User: Here is the target, a MoaD/ThiS family protein from a Candidatus Bathyarchaeota archaeon: MRVKVRMLGVLKKILGKDELFFDLDVSGELRLRNIIERILAEDVSLKDILLDPDLKDPRPNTIVLINGKEIGLLGGLDAIVRDGDEIILIPVVHGG

And here is the starting nanobody: QVQLVQSGGGLVQAGGSLRLSCAASVRIESNYIIGWYRQAPGKQRELVADIDNIGLKIYADSGKGRFTISRDNAKNTVYLQMNRLKPEDTAVYYCHAKDEEDHSFGAWGQGTQVTVSS

This is the structural model for those sequences.
Amino acid sequence: MRVKVRMLGVLKKILGKDELFFDLDVSGELRLRNIIERILAEDVSLKDILLDPDLKDPRPNTIVLINGKEIGLLGGLDAIVRDGDEIILIPVVHGG
Amino acid sequence: QVQLVQSGGGLVQAGGSLRLSCAASVRIESNYIIGWYRQAPGKQRELVADIDNIGLKIYADSGKGRFTISRDNAKNTVYLQMNRLKPEDTAVYYCHAKDEEDHSFGAWGQGTQVTVSS
């Protein structure tokens, strides 16, 4: 299973990369929360930017699209991620 | 305390291959993300690839399609197979382990020089 994650705005600046490629050799379900958790493991400073601190969910602070669809239509953090999916992370700009 | 011992670097011609090894002092199938970063002179250390306890791998774009991360749980070792090497792959490569539950806890290997000549 292969999935591409594109990061925009401040996320791109902090990670120094605009794309990450996820690969899982075994048949298994990936959920969006698994992807988010692995991105946070790369740089802990992303936590307050990517997630709302009270809800522990990206939606208040970050627009998350799976193949162009917002995750609210797909089950939020429980959205299933499939082979060939493209995930786009777009941080919300506040006052800026 | 996690200890990481690296091997496999060196000098290679462009187009060649190297395999880097990183042996860990703990069971790597336990809650660890283990992977490789590299640092070229004058540049920041950057992710190359990592793998977690369920086998989920991340690759950065720089080595996509040329580099493969794998692990051997029986040997407590993670490997980075680097194919079709280019001069821009020249860097010190560091193995890094971090705890999935406590991301502030981590350990670095000693570093290994990879030099790709044209």
């Amino acid at each position: 299973m292969r999935v591409k994650v594109r990061m925009l705005g401040v996320l791109k600046k902090i990670l120094g990369k605009d794309e990450l490629f996820f690969d899982l050799d075994v048949s298994g379900e990936l959920r969006l929360r698994n992807i988010i958790e692995r991105i946070l493991a790369e740089d802990v400073s992303l936590k307050d930017i990517l997630l709302d601190p009270d809800l522990k969910d990206p939606r208040p602070n970050t627009i998350v699209l799976i193949n162009g669809k917002e995750i609210g239509l797909l089950g939020g953090l429980d959205a299933i991620v499939r082979d060939g999916d493209e995930i786009i992370l777009i941080p919300v700009v506040h006052g800026g | 305390q996690v200890q990481l011992v690296q091997s496999g670097g060196g000098l290679v011609q462009a187009g060649g291959s190297l395999r880097l090894s990183c042996a860990a002092s703990v069971r790597i199938e336990s809650n660890y993300i283990i992977g490789w970063y590299r640092q070229a002179p004058g540049k920041q250390r950057e992710l190359v690839a990592d793998i977690d306890n369920i086998g989920l791998k991340i690759y950065a774009d720089s080595g996509k399609g040329r580099f493969t991360i794998s692990r051997d749980n029986a040997k407590n070792t993670v490997y980075l197979q680097m194919n079709r090497l280019k001069p821009e792959d020249t860097a010190v490569y560091y193995c890094h382990a971090k705890d999935e539950e406590d991301h502030s806890f981590g350990a670095w290997g000693q570093g290994t020089q990879v030099t790709v000549s044209s």

Where do they meet?

Model: The binder's CDR2 runs along the target strand at F21 to D23 and reaches a helix bearing R38, A41 and E42, which CDR3 also touches. Numbering is sequential along each chain, not by an antibody scheme. All structures here are modeled, so every effect on binding is a prediction.

User: What does the binder mutation K57R do?

Model: It is favored by the calculation and becomes the running best. Like lysine, this CDR2 arginine makes a backbone hydrogen bond with target D23, packs against it and forms a salt bridge with D25. The unchanged contacts leave the gain unexplained.

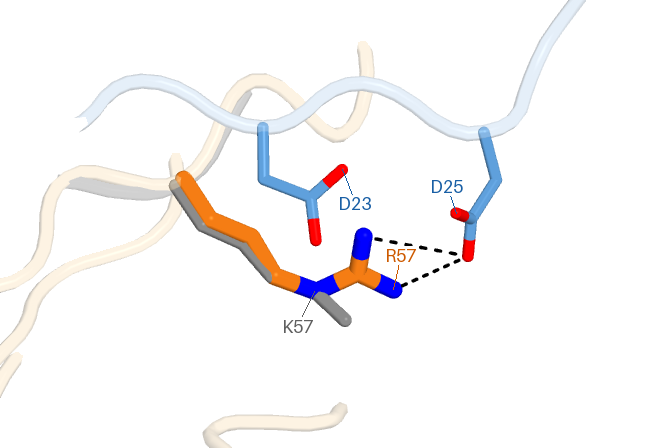
K57R near target D23 and D25, with the old side chain gray, the new one orange and target residues blue. These views use one predicted model apiece and draw its polar contacts as dashes; the text follows the consensus of the predictions, so the two can differ.

User: And D52S+Y59G, both in CDR2?

Model: A large predicted loss, with no reliable pose. Serine gives up D52's salt bridge with target R38, and glycine may loosen the backbone that pairs with target F21. Either could be responsible.

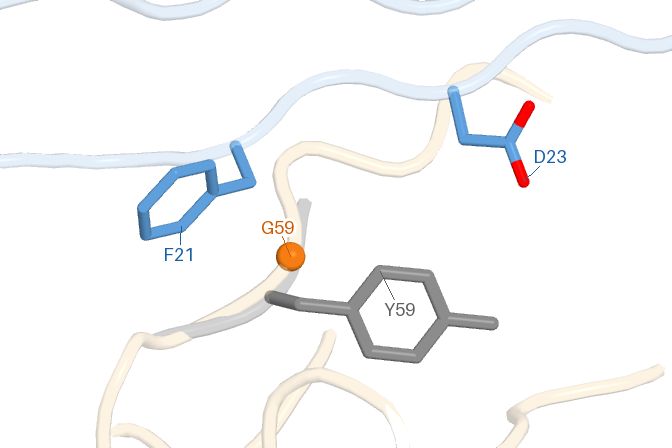
Y59G laid onto the earlier pose, beside target F21 and D23.

User: How about D52E+G55L?

Model: This is predicted to be very damaging, and no dependable pose emerges. Glutamate keeps the charge facing target R38 but lengthens the side chain, while leucine adds bulk where the binder's glycine grazes target D23 and L24.

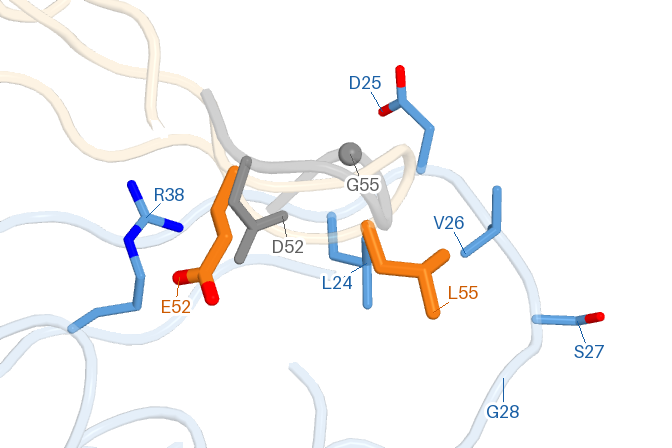
D52E+G55L laid onto the earlier pose, near target L24, D25 and R38.

User: What about I33F+G55V?

Model: The calculation strongly disfavors it and leaves the placement uncertain. I33 in CDR1 rests against target R38, where a ring may fit poorly, and branched valine may strain CDR2.

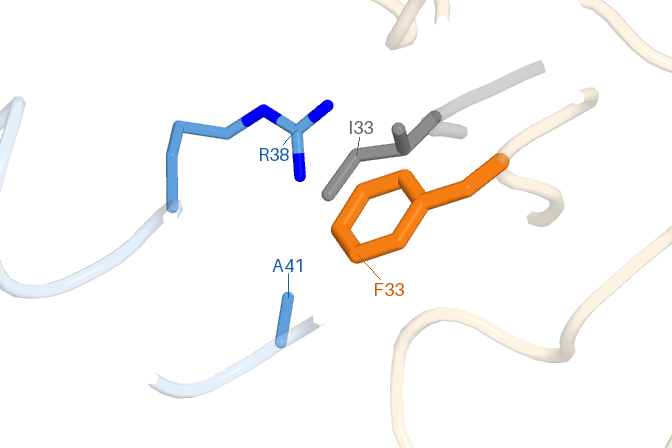
I33F beside target R38 and A41.

User: How does I58M+Y59F fare?

Model: It is predicted to be advantageous and becomes the running best. Flexible methionine keeps isoleucine's packing on target L20, F22 and R38 and also reaches E42, which gains a salt bridge with binder K98. Phenylalanine retains the backbone bond to target F21. Neither mutation can be credited alone.

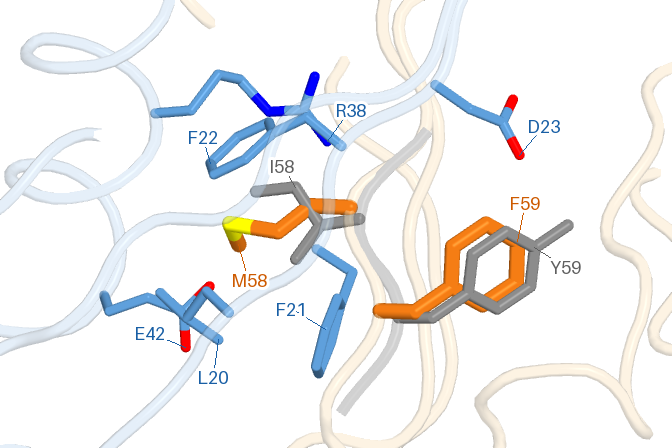
I58M+Y59F among target L20, F21, F22, R38 and E42.

User: What happens with L56V?

Model: It is predicted to be tolerated, with no real change, so the running best stands. The shorter side chain loses target F22 but keeps L24, L30 and the hydrogen bond to R38. New contacts from binder I51, G55 and R57 to target D25 may compensate.

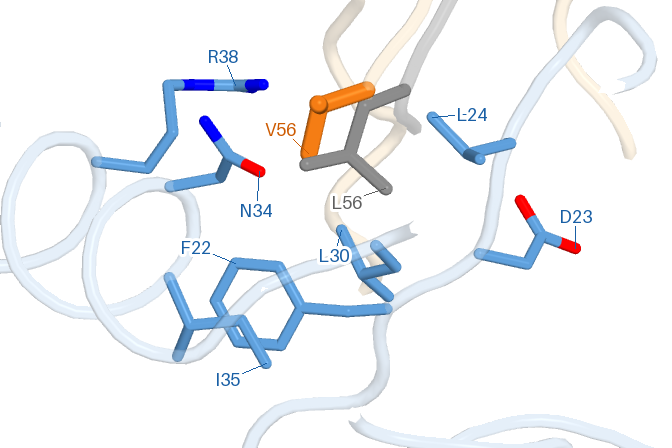
L56V near target F22, L24, L30 and R38.

User: And G55K+K98R?

Model: The calculation disfavors this candidate. In CDR3, arginine preserves lysine's contacts with target A41 and E42, and K55 still only skims the target. Binder M58 slips off target E42, though which mutation causes this is unclear.

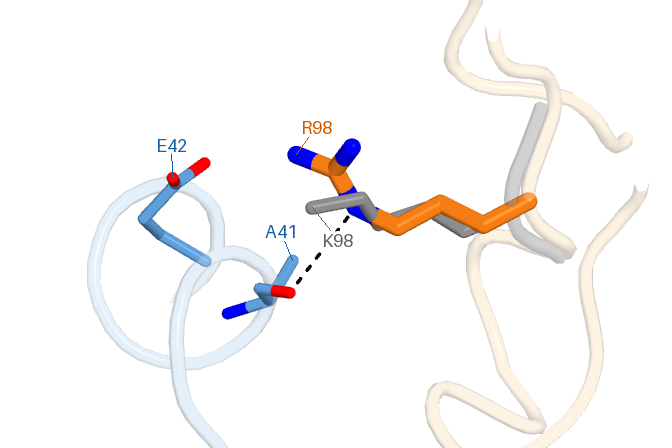
K98R beside target A41 and E42.

User: What is the prediction for I33N+L56E?

Model: A large loss, without a trustworthy pose. Asparagine replaces a nonpolar contact with target R38, and glutamate brings charge to the greasy patch of target F22, L24 and L30, where shedding water would probably be costly.

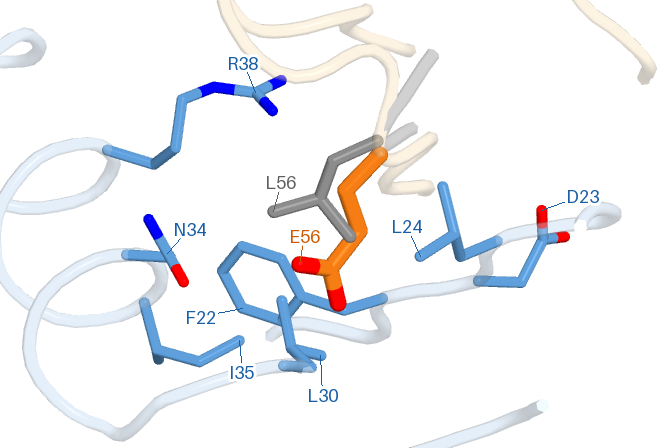
L56E laid onto the earlier pose, near target F22, L24, L30 and R38.

User: How about F59Y+G106H?

Model: The prediction is essentially neutral, and the running best stays. Either ring at 59 keeps the backbone bond to target F21, and CDR3 position 106 makes no lasting contact before or after. This hints that methionine supplied the gain in I58M+Y59F.

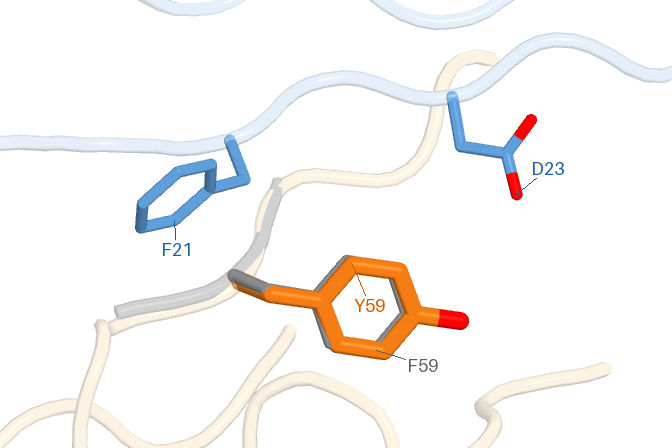
F59Y beside target F21 and D23.

User: What does I33M+D52L do?

Model: It is strongly disfavored by the calculation. Methionine adds packing on target A41, but leucine meets target R38 without a salt bridge. Binder L56 also loses target L24 and its hydrogen bond to R38, and M58 loses E42, suggesting that CDR2 sits less snugly.

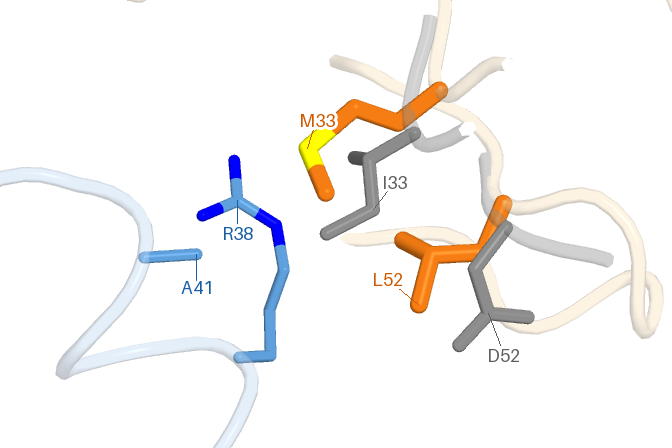
I33M+D52L beside target R38 and A41.

User: And I33Y+L56K?

Model: It is predicted to be severely damaging, with no credible pose. Tyrosine may crowd target R38, while lysine puts a charge on the nonpolar patch that leucine covered, close to that same positive arginine.

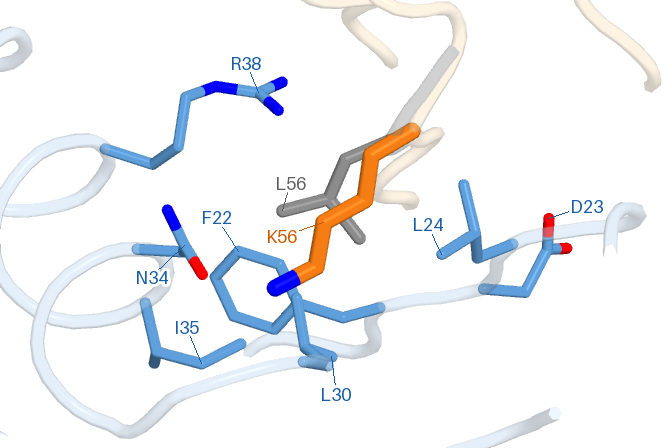
L56K laid onto the earlier pose, near target F22, L24, L30 and R38.

User: What about I28L+D52N?

Model: A predicted gain, making this the running best. CDR1 position 28 has no stable contact either way, and neutral N52 only brushes target R38, so that salt bridge proves dispensable here. Binder Y37, L56 and R57 lose polar links to target E42, R38 and D25, respectively. In exchange, binder I51 packs on target D25, G55 bonds to its backbone, and L56 reaches target N34. This reseating may explain the gain, though the mutations are not separated.

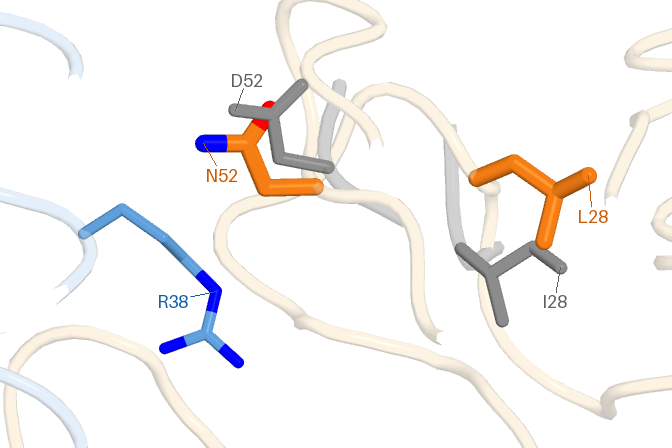
I28L+D52N, with target R38.

User: How does F59L alone fare?

Model: The calculation disfavors it. The backbone bond to target F21 survives, but leucine loses the ring's packing on target R2 and F21, which a flat aromatic face probably suits better. Binder L56 also trades target L24 and N34 for I35.

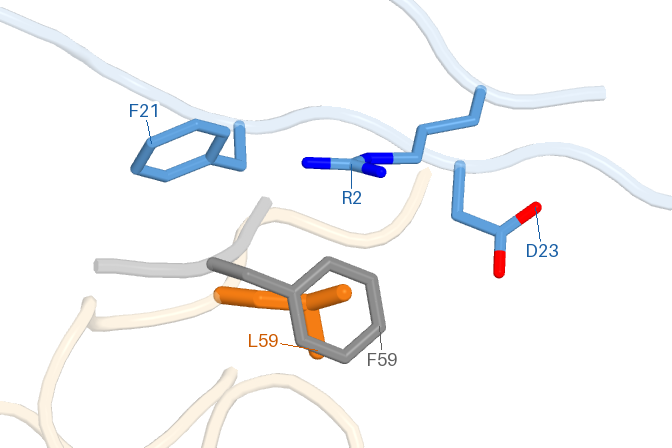
F59L near target R2, F21 and D23.

User: And M58R+F59Y?

Model: The predicted loss is large, and the pose is unresolved. Tyrosine was tolerated at 59 earlier, so suspicion falls on arginine, which brings charge to target L20 and F22 and may repel R38.

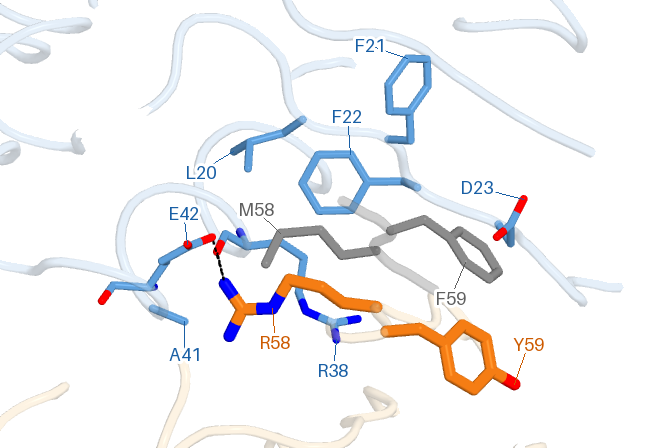
M58R+F59Y among target L20, F21, F22, R38 and E42.

User: What does G55L do by itself?

Model: It is predicted to be highly damaging. The backbone bond to target D25 disappears, and leucine makes only glancing contact in return. Binder I51 loses target D25, and L56 loses L24 and N34, outweighing R57's restored salt bridge with D25. Glycine probably permits a backbone shape or close approach that side chains hinder.

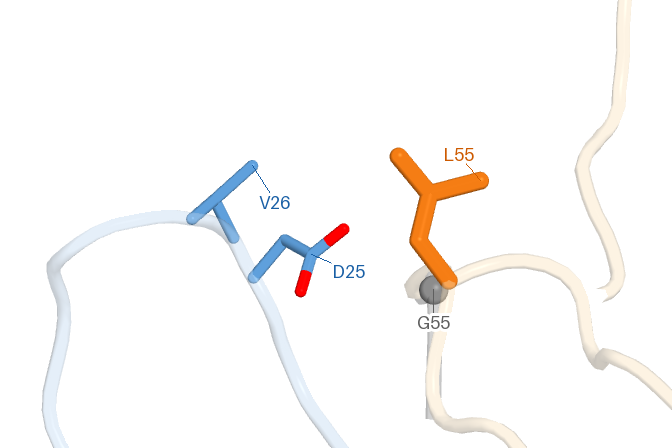
G55L near target D25 and V26.

User: How about G55E+F59L?

Model: This candidate is heavily disfavored by the calculation. Glutamate also forfeits the backbone bond to target D25, and the same I51 and L56 packing goes. L59 touches target D23 but gives up packing on R2 and F21.

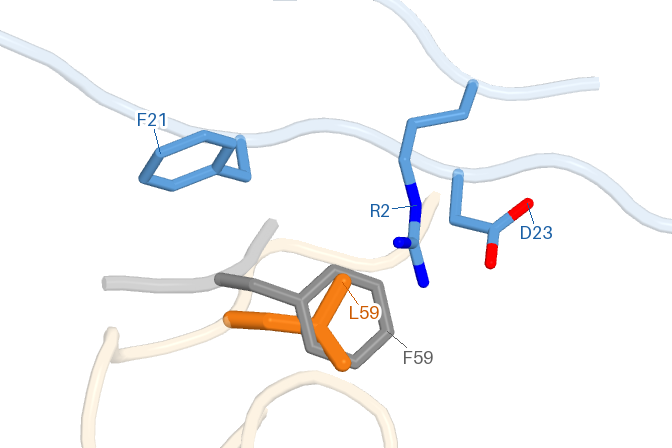
F59L beside target R2, F21 and D23.

User: And D50K+F59W?

Model: A large predicted loss, with no convincing pose. Lysine at this CDR2 position could attract target E42, but it replaces a salt bridge to R38 with likely repulsion. Tryptophan may also be too large beside target R2 and F21.

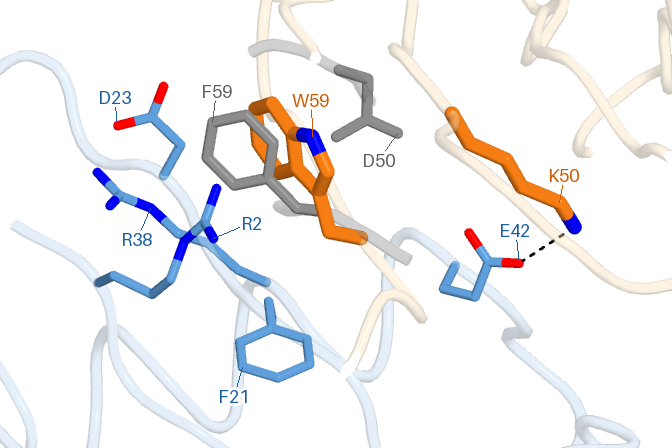
D50K+F59W near target R2, F21, R38 and E42.

User: Which design comes out best, and what does this target want?

Model: The best carries I28L+D52N+K57R+I58M+Y59F. It has a confidently modeled interface and is strongly favored over the start by the calculation: QVQLVQSGGGLVQAGGSLRLSCAASVRLESNYIIGWYRQAPGKQRELVADINNIGLRMFADSGKGRFTISRDNAKNTVYLQMNRLKPEDTAVYYCHAKDEEDHSFGAWGQGTQVTVSS

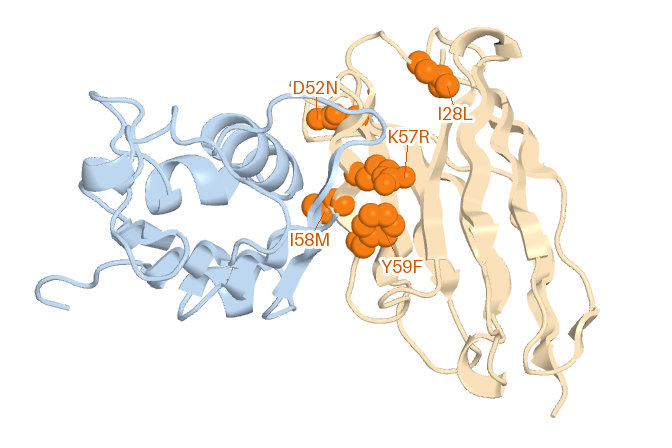
The final complex, with the target pale blue, the binder pale orange and the changed side chains as orange spheres.

The predictions favor a CDR2 whose backbone pairs with target D25, D23 and F21 through binder positions 55, 57 and 59. They favor glycine at 55, leucine or valine at 56 against target L24 and L30, arginine at 57 by the acidic D23 and D25, methionine at 58 over L20 and F22, and phenylalanine or tyrosine at 59.

On the helix side, the favored design keeps binder I33 and D50 against target R38 and K98 against target E42, with asparagine at 52. The predictions argue against a side chain at 55 and against leucine at 59. Charge at 56 or 58, lysine at 50 and replacement of I33 also look unfavorable, though that evidence comes only from paired mutations.